A tryptophan, with its broad indole ring, stands out on a helical stretch of the target, a bacterial DUF86 domain-containing protein. Such a ring offers a large surface for aromatic and aliphatic side chains alike.

The target sequence is: MNSGDLQRIMHILTYCRDIESFIKRFGMDYQAFIMDRAYFNAVSMCILQIGELANGLSVEFREETKEQMQWDLIRGMRNWLAHAYTEMDENVIWETATNSIPVLLHFCKKVIAQVTNDKGL

The starting design, a 91-residue minibinder, is: DARRAAREEMRRLLLDLLDRLADDDDDDDDDDDAELRRMVRGLADAFAASDPVAWYQFGMRVITYLAARRHPSLAPFVERTRRRVRELARQ

Predicted structure:
């Protein structure tokens, strides 16, 4: 994993944590999510940025970790949001934020921990 | 068990879709078509490896959107595939 990949993984983790913060702030409630544009837009923006960052990860890193993280799906998220934002399905965004993002957050923490341990840092 | 059988059927459905996409691709094959095929294969492989993956619902939505855009004649087939995968994933 190169240093650019590490920087992107750290940034993805930040967006994952932002999503957790928004859920805590606005509530773990789907009706609240679809009724409040600030809540919906804040979460959707973080997911879009995660897709952008995933697109920048090296091919080598994505291949090495493809059994643990479905990078092709995450990168496709960027294309979908960029081309069809007004057609977004609130249910899909909500499921991503509440079910998929925690998995990605845990993965990012493991990657960062492994790099730190490997370098003796 | 029933979950393994469901995952195997979901994988089969996605591989059928992949074959259809590959047959329908033409001389304008580009990065978007290659990305679509990689997404379908990636999801199929994920189903083979474990219980419902974290991103399957999102993945199926994106695959359906892109496939309908790139391969309009396949849109009904792609939508039937999406519905069947959703049914199996809920088992």
């Amino acid at each position: 994993m190169n240093s650019g990949d590490l920087q992107r993984i750290m940034h993805i983790l930040t967006y994952c944590r932002d999503i957790e913060s928004f859920i805590k702030r606005f509530g773990m409630d789907y009706q609240a999510f679809i009724m409040d544009r600030a809540y919906f837009n804040a979460v959707s923006m973080c997911i879009l940025q995660i897709g952008e960052l995933a697109n920048g990860l090296s091919v080598e890193f994505r291949e090495e970790t493809k059994e643990q993280m479905q990078w092709d799906l995450i990168r496709g998220m960027r294309n979908w949001l960029a081309h069809a934002y007004t057609e977004m399905d609130e249910n899909v965004i909500w499921e991503t934020a509440t079910n998929s993002i925690p998995v990605l957050l845990h993965f990012c923490k493991k990657v960062i921990a492994q790099v730190t341990n490997d370098k003796g840092l | 068990d029933a979950r393994r059988a469901a995952r195997e059927e979901m994988r089969r459905l996605l591989l059928d879709l992949l074959d259809r996409l590959a047959d329908d691709d033409d001389d304008d094959d580009d990065d978007d078509d290659a990305e679509l095929r990689r997404m379908v294969r990636g999801l199929a492989d994920a189903f083979a490896a474990s219980d419902p993956v974290a991103w399957y619902q999102f993945g199926m939505r994106v695959i359906t959107y892109l496939a309908a855009r790139r391969h309009p004649s396949l849109a009904p087939f792609v939508e039937r595939t999406r519905r069947r995968v959703r049914e199996l994933a809920r088992q």

That tryptophan is target W80. Every structure and outcome here comes from computational prediction, and no affinity has been measured. Each mutant makes a few swaps in the reference, the best binder design so far.

## Mutant 1

M39R changes helix 2 of the binder, while G59A and Y65F change helix 3. The starting design has no reliable placement on the target, so the old contacts are unknown. The swaps are expected to reduce affinity and are dropped. The mutant's placement is also uncertain, leaving no contacts to explain why.

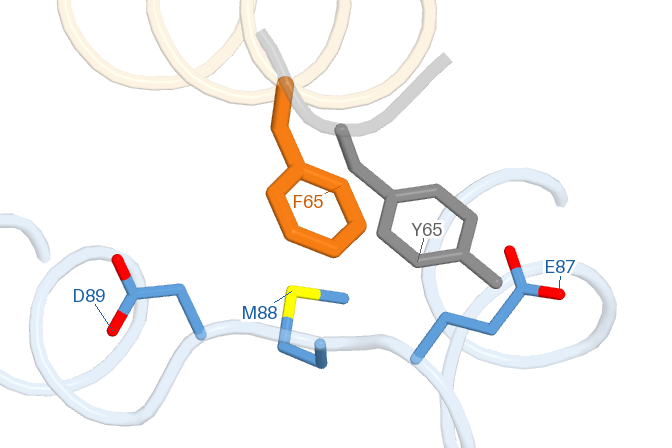
Y65F is shown with target E87, M88 and D89, the old binder laid onto the new pose, with the old side chain gray, the new one orange and target residues blue. Each close-up shows one of several predicted models, with close polar atoms joined by dashes; the description keeps to bonds found in a majority of the models.

## Mutant 2

M39L in helix 2 joins Q57L and R61P in helix 3, again with no known partners for the old residues. By the model, this mutant is less likely to bind, and the reference stands. No trustworthy complex emerges. Proline may disturb helix 3, but its effect is not isolated.

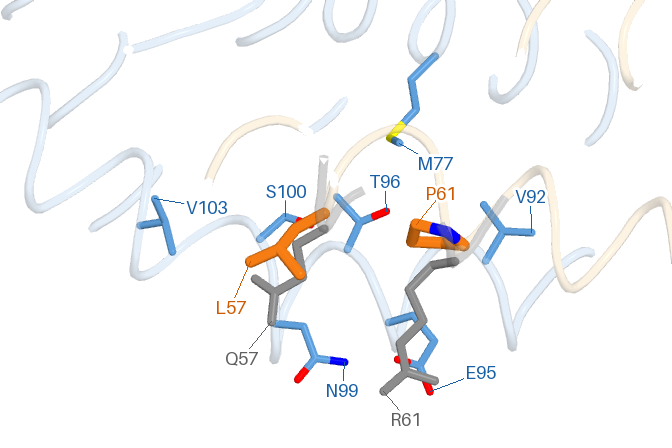
Q57L and R61P appear with target M77, V92, E95 and T96, the old binder laid onto the new pose.

## Mutant 3

V53I enlarges a loop residue, and R61K and R69N alter helix 3; none of the old residues has assignable contacts. Predicted affinity is essentially unchanged, so the starting design stays. The first two swaps are conservative, but the docking remains too uncertain to interpret.

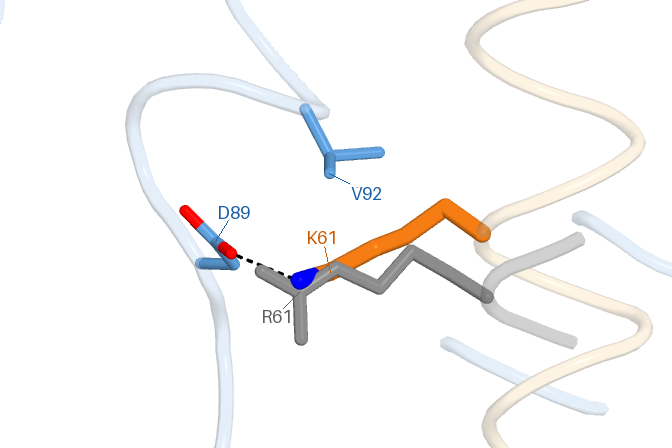
R61K is drawn beside target D89 and V92.

## Mutant 4

E35Y and A46N in helix 2 accompany R61M in helix 3, still without a dependable view of what the old residues touch. The model makes binding less likely, and the swaps are discarded. The mutant has no settled position either, so the cause stays open.

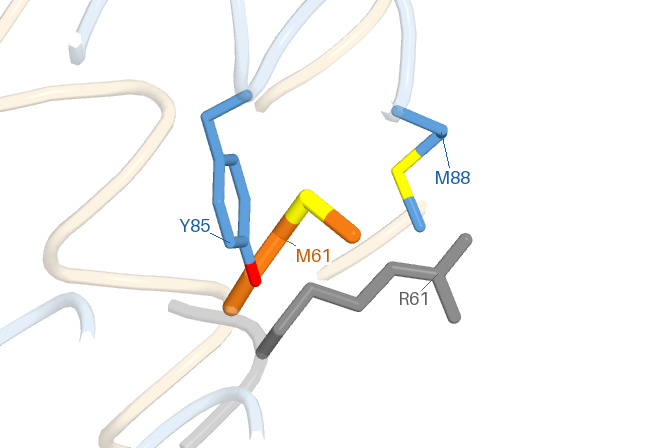
R61M appears with target Y85 and M88, the old binder laid onto the new pose.

## Mutant 5

E35Q removes a charge from helix 2, and W55F shrinks an aromatic residue in the loop before helix 3. Their earlier partners are unknown. The pair is expected to enhance affinity, and this mutant becomes the reference.

An interface can now be read. Binder F55 nestles among target M69, L73, I74, M77, T96, S100, I101 and L104, with a backbone hydrogen bond to S100. Binder Q35 only grazes target N79. A phenyl ring plausibly fits this largely nonpolar pocket better than an indole, although the lost charge could also matter.

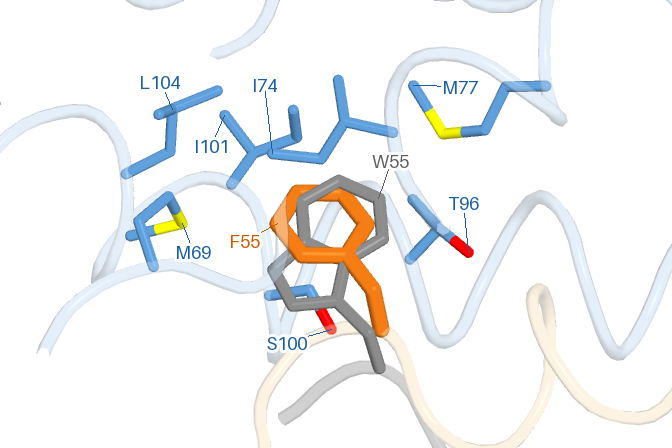
W55F is shown among target M69, I74, M77, T96, S100, I101 and L104.

## Mutant 6

P52E changes a loop residue with no lasting target contact. In helix 3, F58M replaces a ring lying against target M77, W80, L81, V92, I93 and T96, and V62A trims a side chain touching target G76 and W80. This mutant is far more likely to bind, by the model, and all three swaps carry forward.

Binder M58 keeps the ring's partners except L81, A62 touches only target G76, and E52 stays free. Elsewhere, binder R38 gains a salt bridge to target D72, while F55 loses target L73. A flexible methionine and a small alanine may let helix 3 seat better, though no swap can take the credit alone.

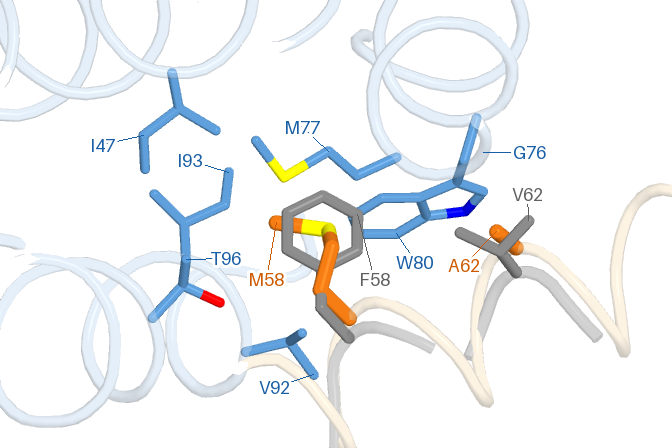
F58M and V62A are shown with target G76, M77, W80, V92, I93 and T96.

## Mutant 7

In helix 2, Q35R replaces a residue brushing target R75, G76 and N79, and M39F one resting on target D72 and L73. R61A removes a helix 3 arginine that lies against target W80 and V92 and pairs with D89. A large drop in affinity is predicted, and the reference holds.

The binder shifts. Its R35 finds no stable partner, F39 retains only target L73, and the salt bridges to target D72 and D89 both disappear. New contacts from binder V53 and A54 to target Q70 apparently cannot make up for them.

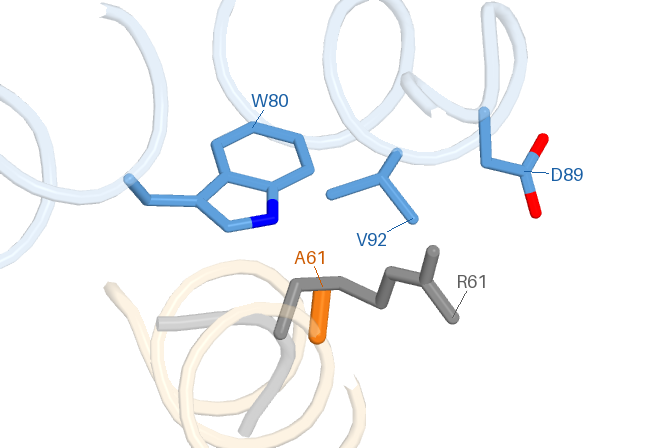
R61A is drawn with target W80, D89 and V92.

## Mutant 8

A46I enlarges a helix 2 residue touching target Q70. Y65V removes a helix 3 ring that meets target W80, H83 and A84. By the model, binding becomes much less likely, so neither is kept.

The binder docks differently, with I46 on target L48 and V65 on target A38. Crowding near target Q70, loss of the ring beside W80, or both may disfavor the earlier arrangement.

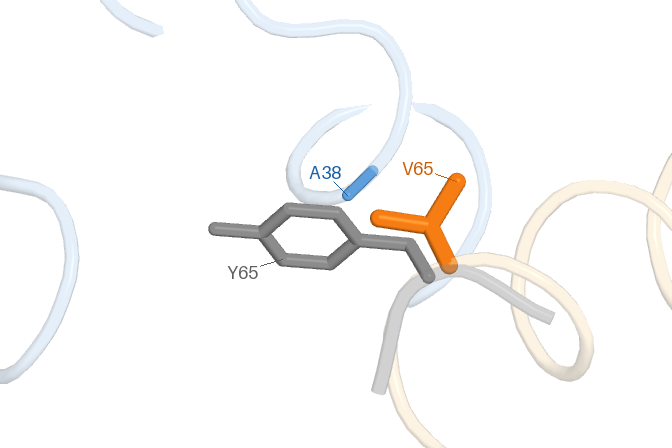
Y65V appears with target A38, the old binder laid onto the new pose.

## Mutant 9

Q35N shortens the helix 2 residue skimming target R75, G76 and N79. A54M lengthens a loop residue on target S100 and V103, and R61Q neutralizes the partner of target D89. These swaps are expected to reduce affinity sharply and are set aside.

Binder N35 has no steady partner, M54 keeps only target V103, and A46 loses target Q70. Binder Q61 still meets target W80 and V92 but cannot form the salt bridge. Lost charge pairing and extra loop bulk are both plausible causes.

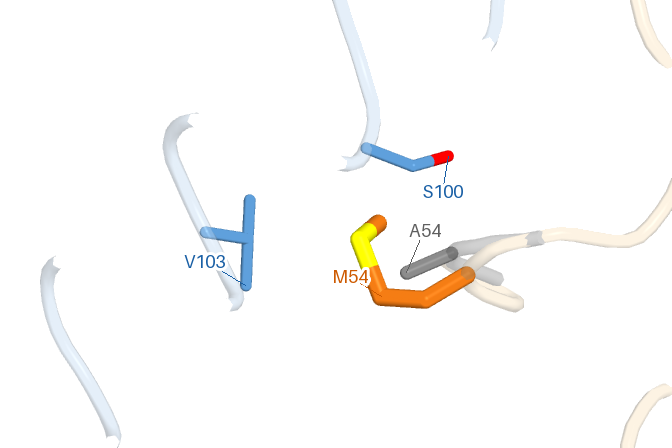
A54M is shown beside target S100 and V103.

## Mutant 10

M39L alters the helix 2 contact with target D72 and L73. In helix 3, R61K alters the contact with target W80, V92 and D89, and Y65F that with target W80, H83 and A84. The model rates this mutant far less likely to bind, leaving the reference in place.

Binder L39 adds target G76, but F65 loses target A84, and K61 makes no salt bridge despite its charge. Arginine's reach and forked tip may therefore matter for engaging target D89, although the other swaps could share the blame.

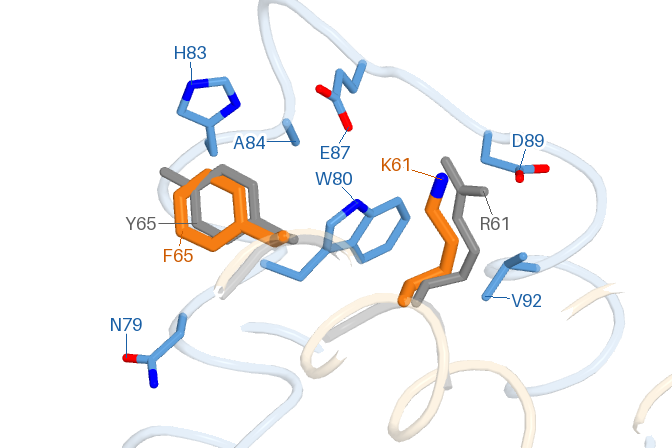
Y65F and R61K are drawn with target W80, H83, A84, D89 and V92.

## Mutant 11

F55V shrinks the loop residue lodged among target I74, M77, T96, S100, I101 and L104. A62Y puts a large ring where helix 3 meets target G76. Expected affinity falls steeply, and both swaps are dropped.

The model can no longer place the binder reliably. Valine may underfill the pocket, and tyrosine may hold the helices apart, but both ideas are inferred from the reference structure.

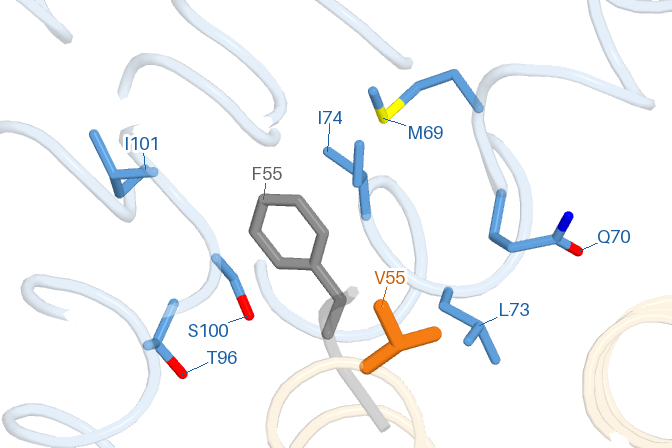
F55V appears with target M69, I74, T96, S100 and I101, the mutant laid onto the earlier design's pose.

## Mutant 12

Q35E, F55W and A62V restore starting residues. In the reference, these positions respectively skim target R75, G76 and N79, fill the nonpolar pocket, and touch target G76. The combination is much less likely to bind, by the model, and is not retained.

Binder E35 hydrogen-bonds to target N79, and V62 regains target W80. Binder W55 occupies the pocket, but the backbone bond to target S100 passes to binder A54. Meanwhile, binder R38 loses target D72, and M58 loses target I93. The bulkier residues may spoil the seating of their neighbors even while making contacts themselves.

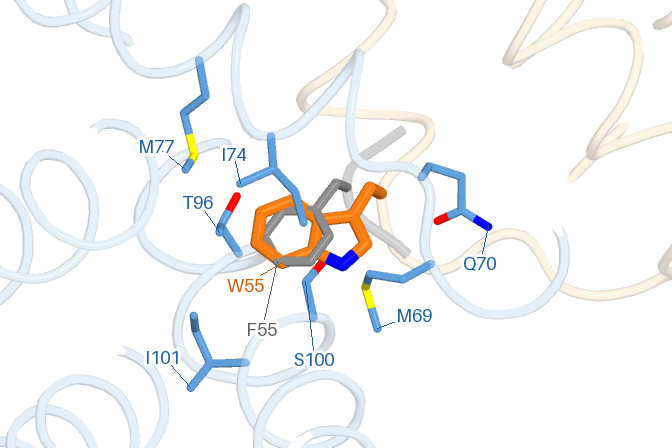
F55W is shown among target M69, Q70, I74, M77, T96, S100 and I101.

## Mutant 13

A54D places a charge in the loop beside target S100 and V103, and F55W enlarges the pocket residue. M58F returns a ring to the helix 3 position against target M77, W80, V92, I93 and T96. Together they are expected to reduce affinity greatly, so the reference stays.

No dependable docking remains. The larger rings may crowd each other around target M77, and burying an aspartate near V103 could add a cost.

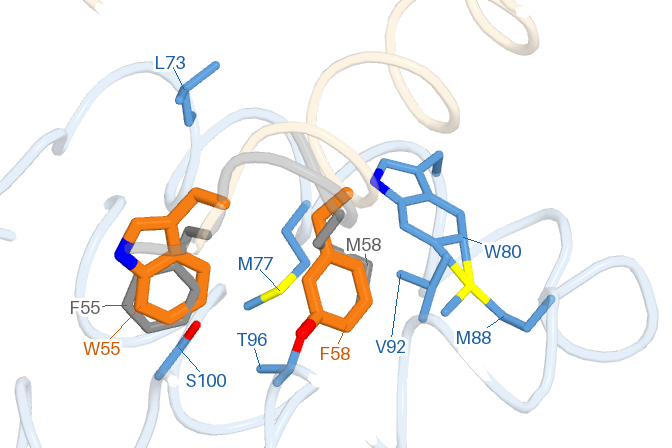
F55W and M58F are drawn with target L73, M77, W80, V92, T96 and S100.

## Mutant 14

M39Q makes the helix 2 residue on target D72 and L73 polar. In helix 3, Q57R changes the neighbor of target E95, and A62V enlarges that of target G76. Binding is far less likely, by the model, and the swaps are discarded.

The complex is too uncertain to show whether binder R57 pairs with target E95. Weaker nonpolar packing at binder position 39 and crowding at 62 are possible explanations.

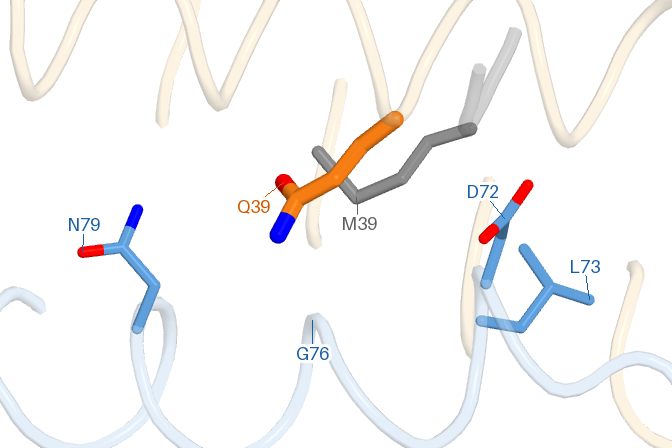
M39Q is shown with target D72, L73, G76 and N79.

## Mutant 15

D1S at the binder's N-terminus, D51Q in a loop and T64S in helix 3 all replace residues with no persistent target contact. The swaps are expected to enhance affinity, and this mutant becomes the reference.

The new residues also stay clear of the target, so contacts do not explain the gain. Removing negative charge from an aspartate-rich binder might help indirectly.

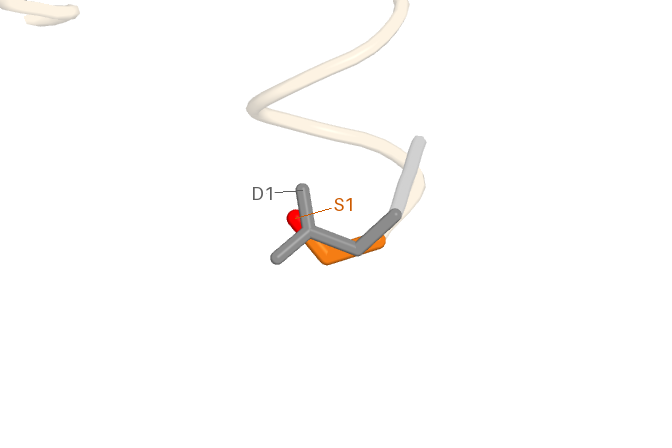
D1S is shown with no target residue close enough to draw.

## Mutant 16

In helix 2, R38M replaces the arginine paired with target D72 and near target R75, and L43E puts a charge on the residue touching target L73. F55N makes the loop's pocket residue small and polar. The predicted loss of affinity is large, and the reference is kept.

The binder's placement becomes unreliable. Giving up a salt bridge while setting polar groups against nonpolar surfaces probably accounts for this, though the effects cannot be separated.

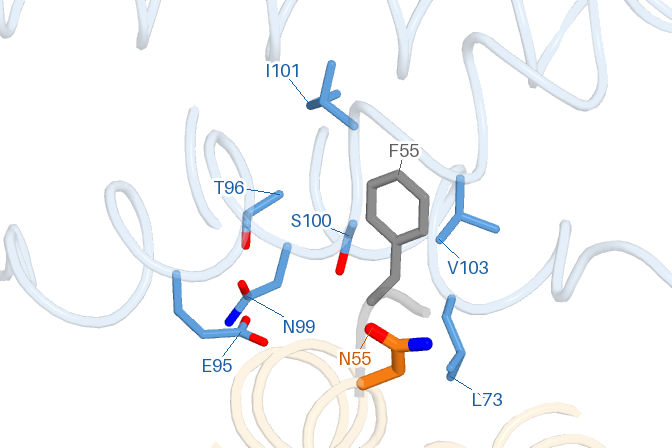
F55N appears with target L73, T96, S100 and I101, the mutant laid onto the earlier design's pose.

## What the predictions favor

The best design is mutant 15, which carries D1S, E35Q, D51Q, P52E, W55F, F58M, V62A and T64S. By the model, it is far more likely to bind than the start, and its interface is confidently predicted.

Its sequence is: SARRAAREEMRRLLLDLLDRLADDDDDDDDDDDAQLRRMVRGLADAFAASQEVAFYQMGMRAISYLAARRHPSLAPFVERTRRRVRELARQ

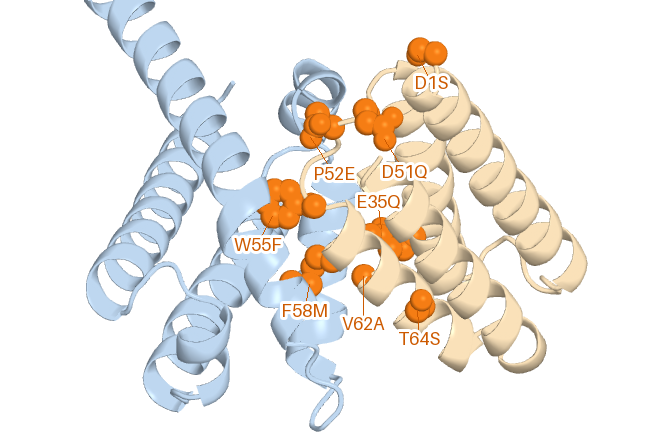
The final complex has the target in pale blue and the binder in pale orange, with side chains that differ from the start as orange spheres.

The predictions favor a phenylalanine at binder position 55, filling the pocket around target I74, M77, I101 and L104, and a flexible methionine at 58 against target M77, W80 and I93. Binder R61 and the aromatic Y65 also cover target W80, while nonpolar M39 and L43 cover target L73. Arginines supply the salt bridges, binder R38 to target D72 and binder R61 to target D89. Alanine appears to suit binder positions 46, 54 and 62.

Because the swaps come in groups, each preference remains an inference. The predictions argue against adding bulk at those alanines, changing the size of the pocket residue, making the nonpolar contacts polar, or replacing the bridging arginines, even with lysine at position 61.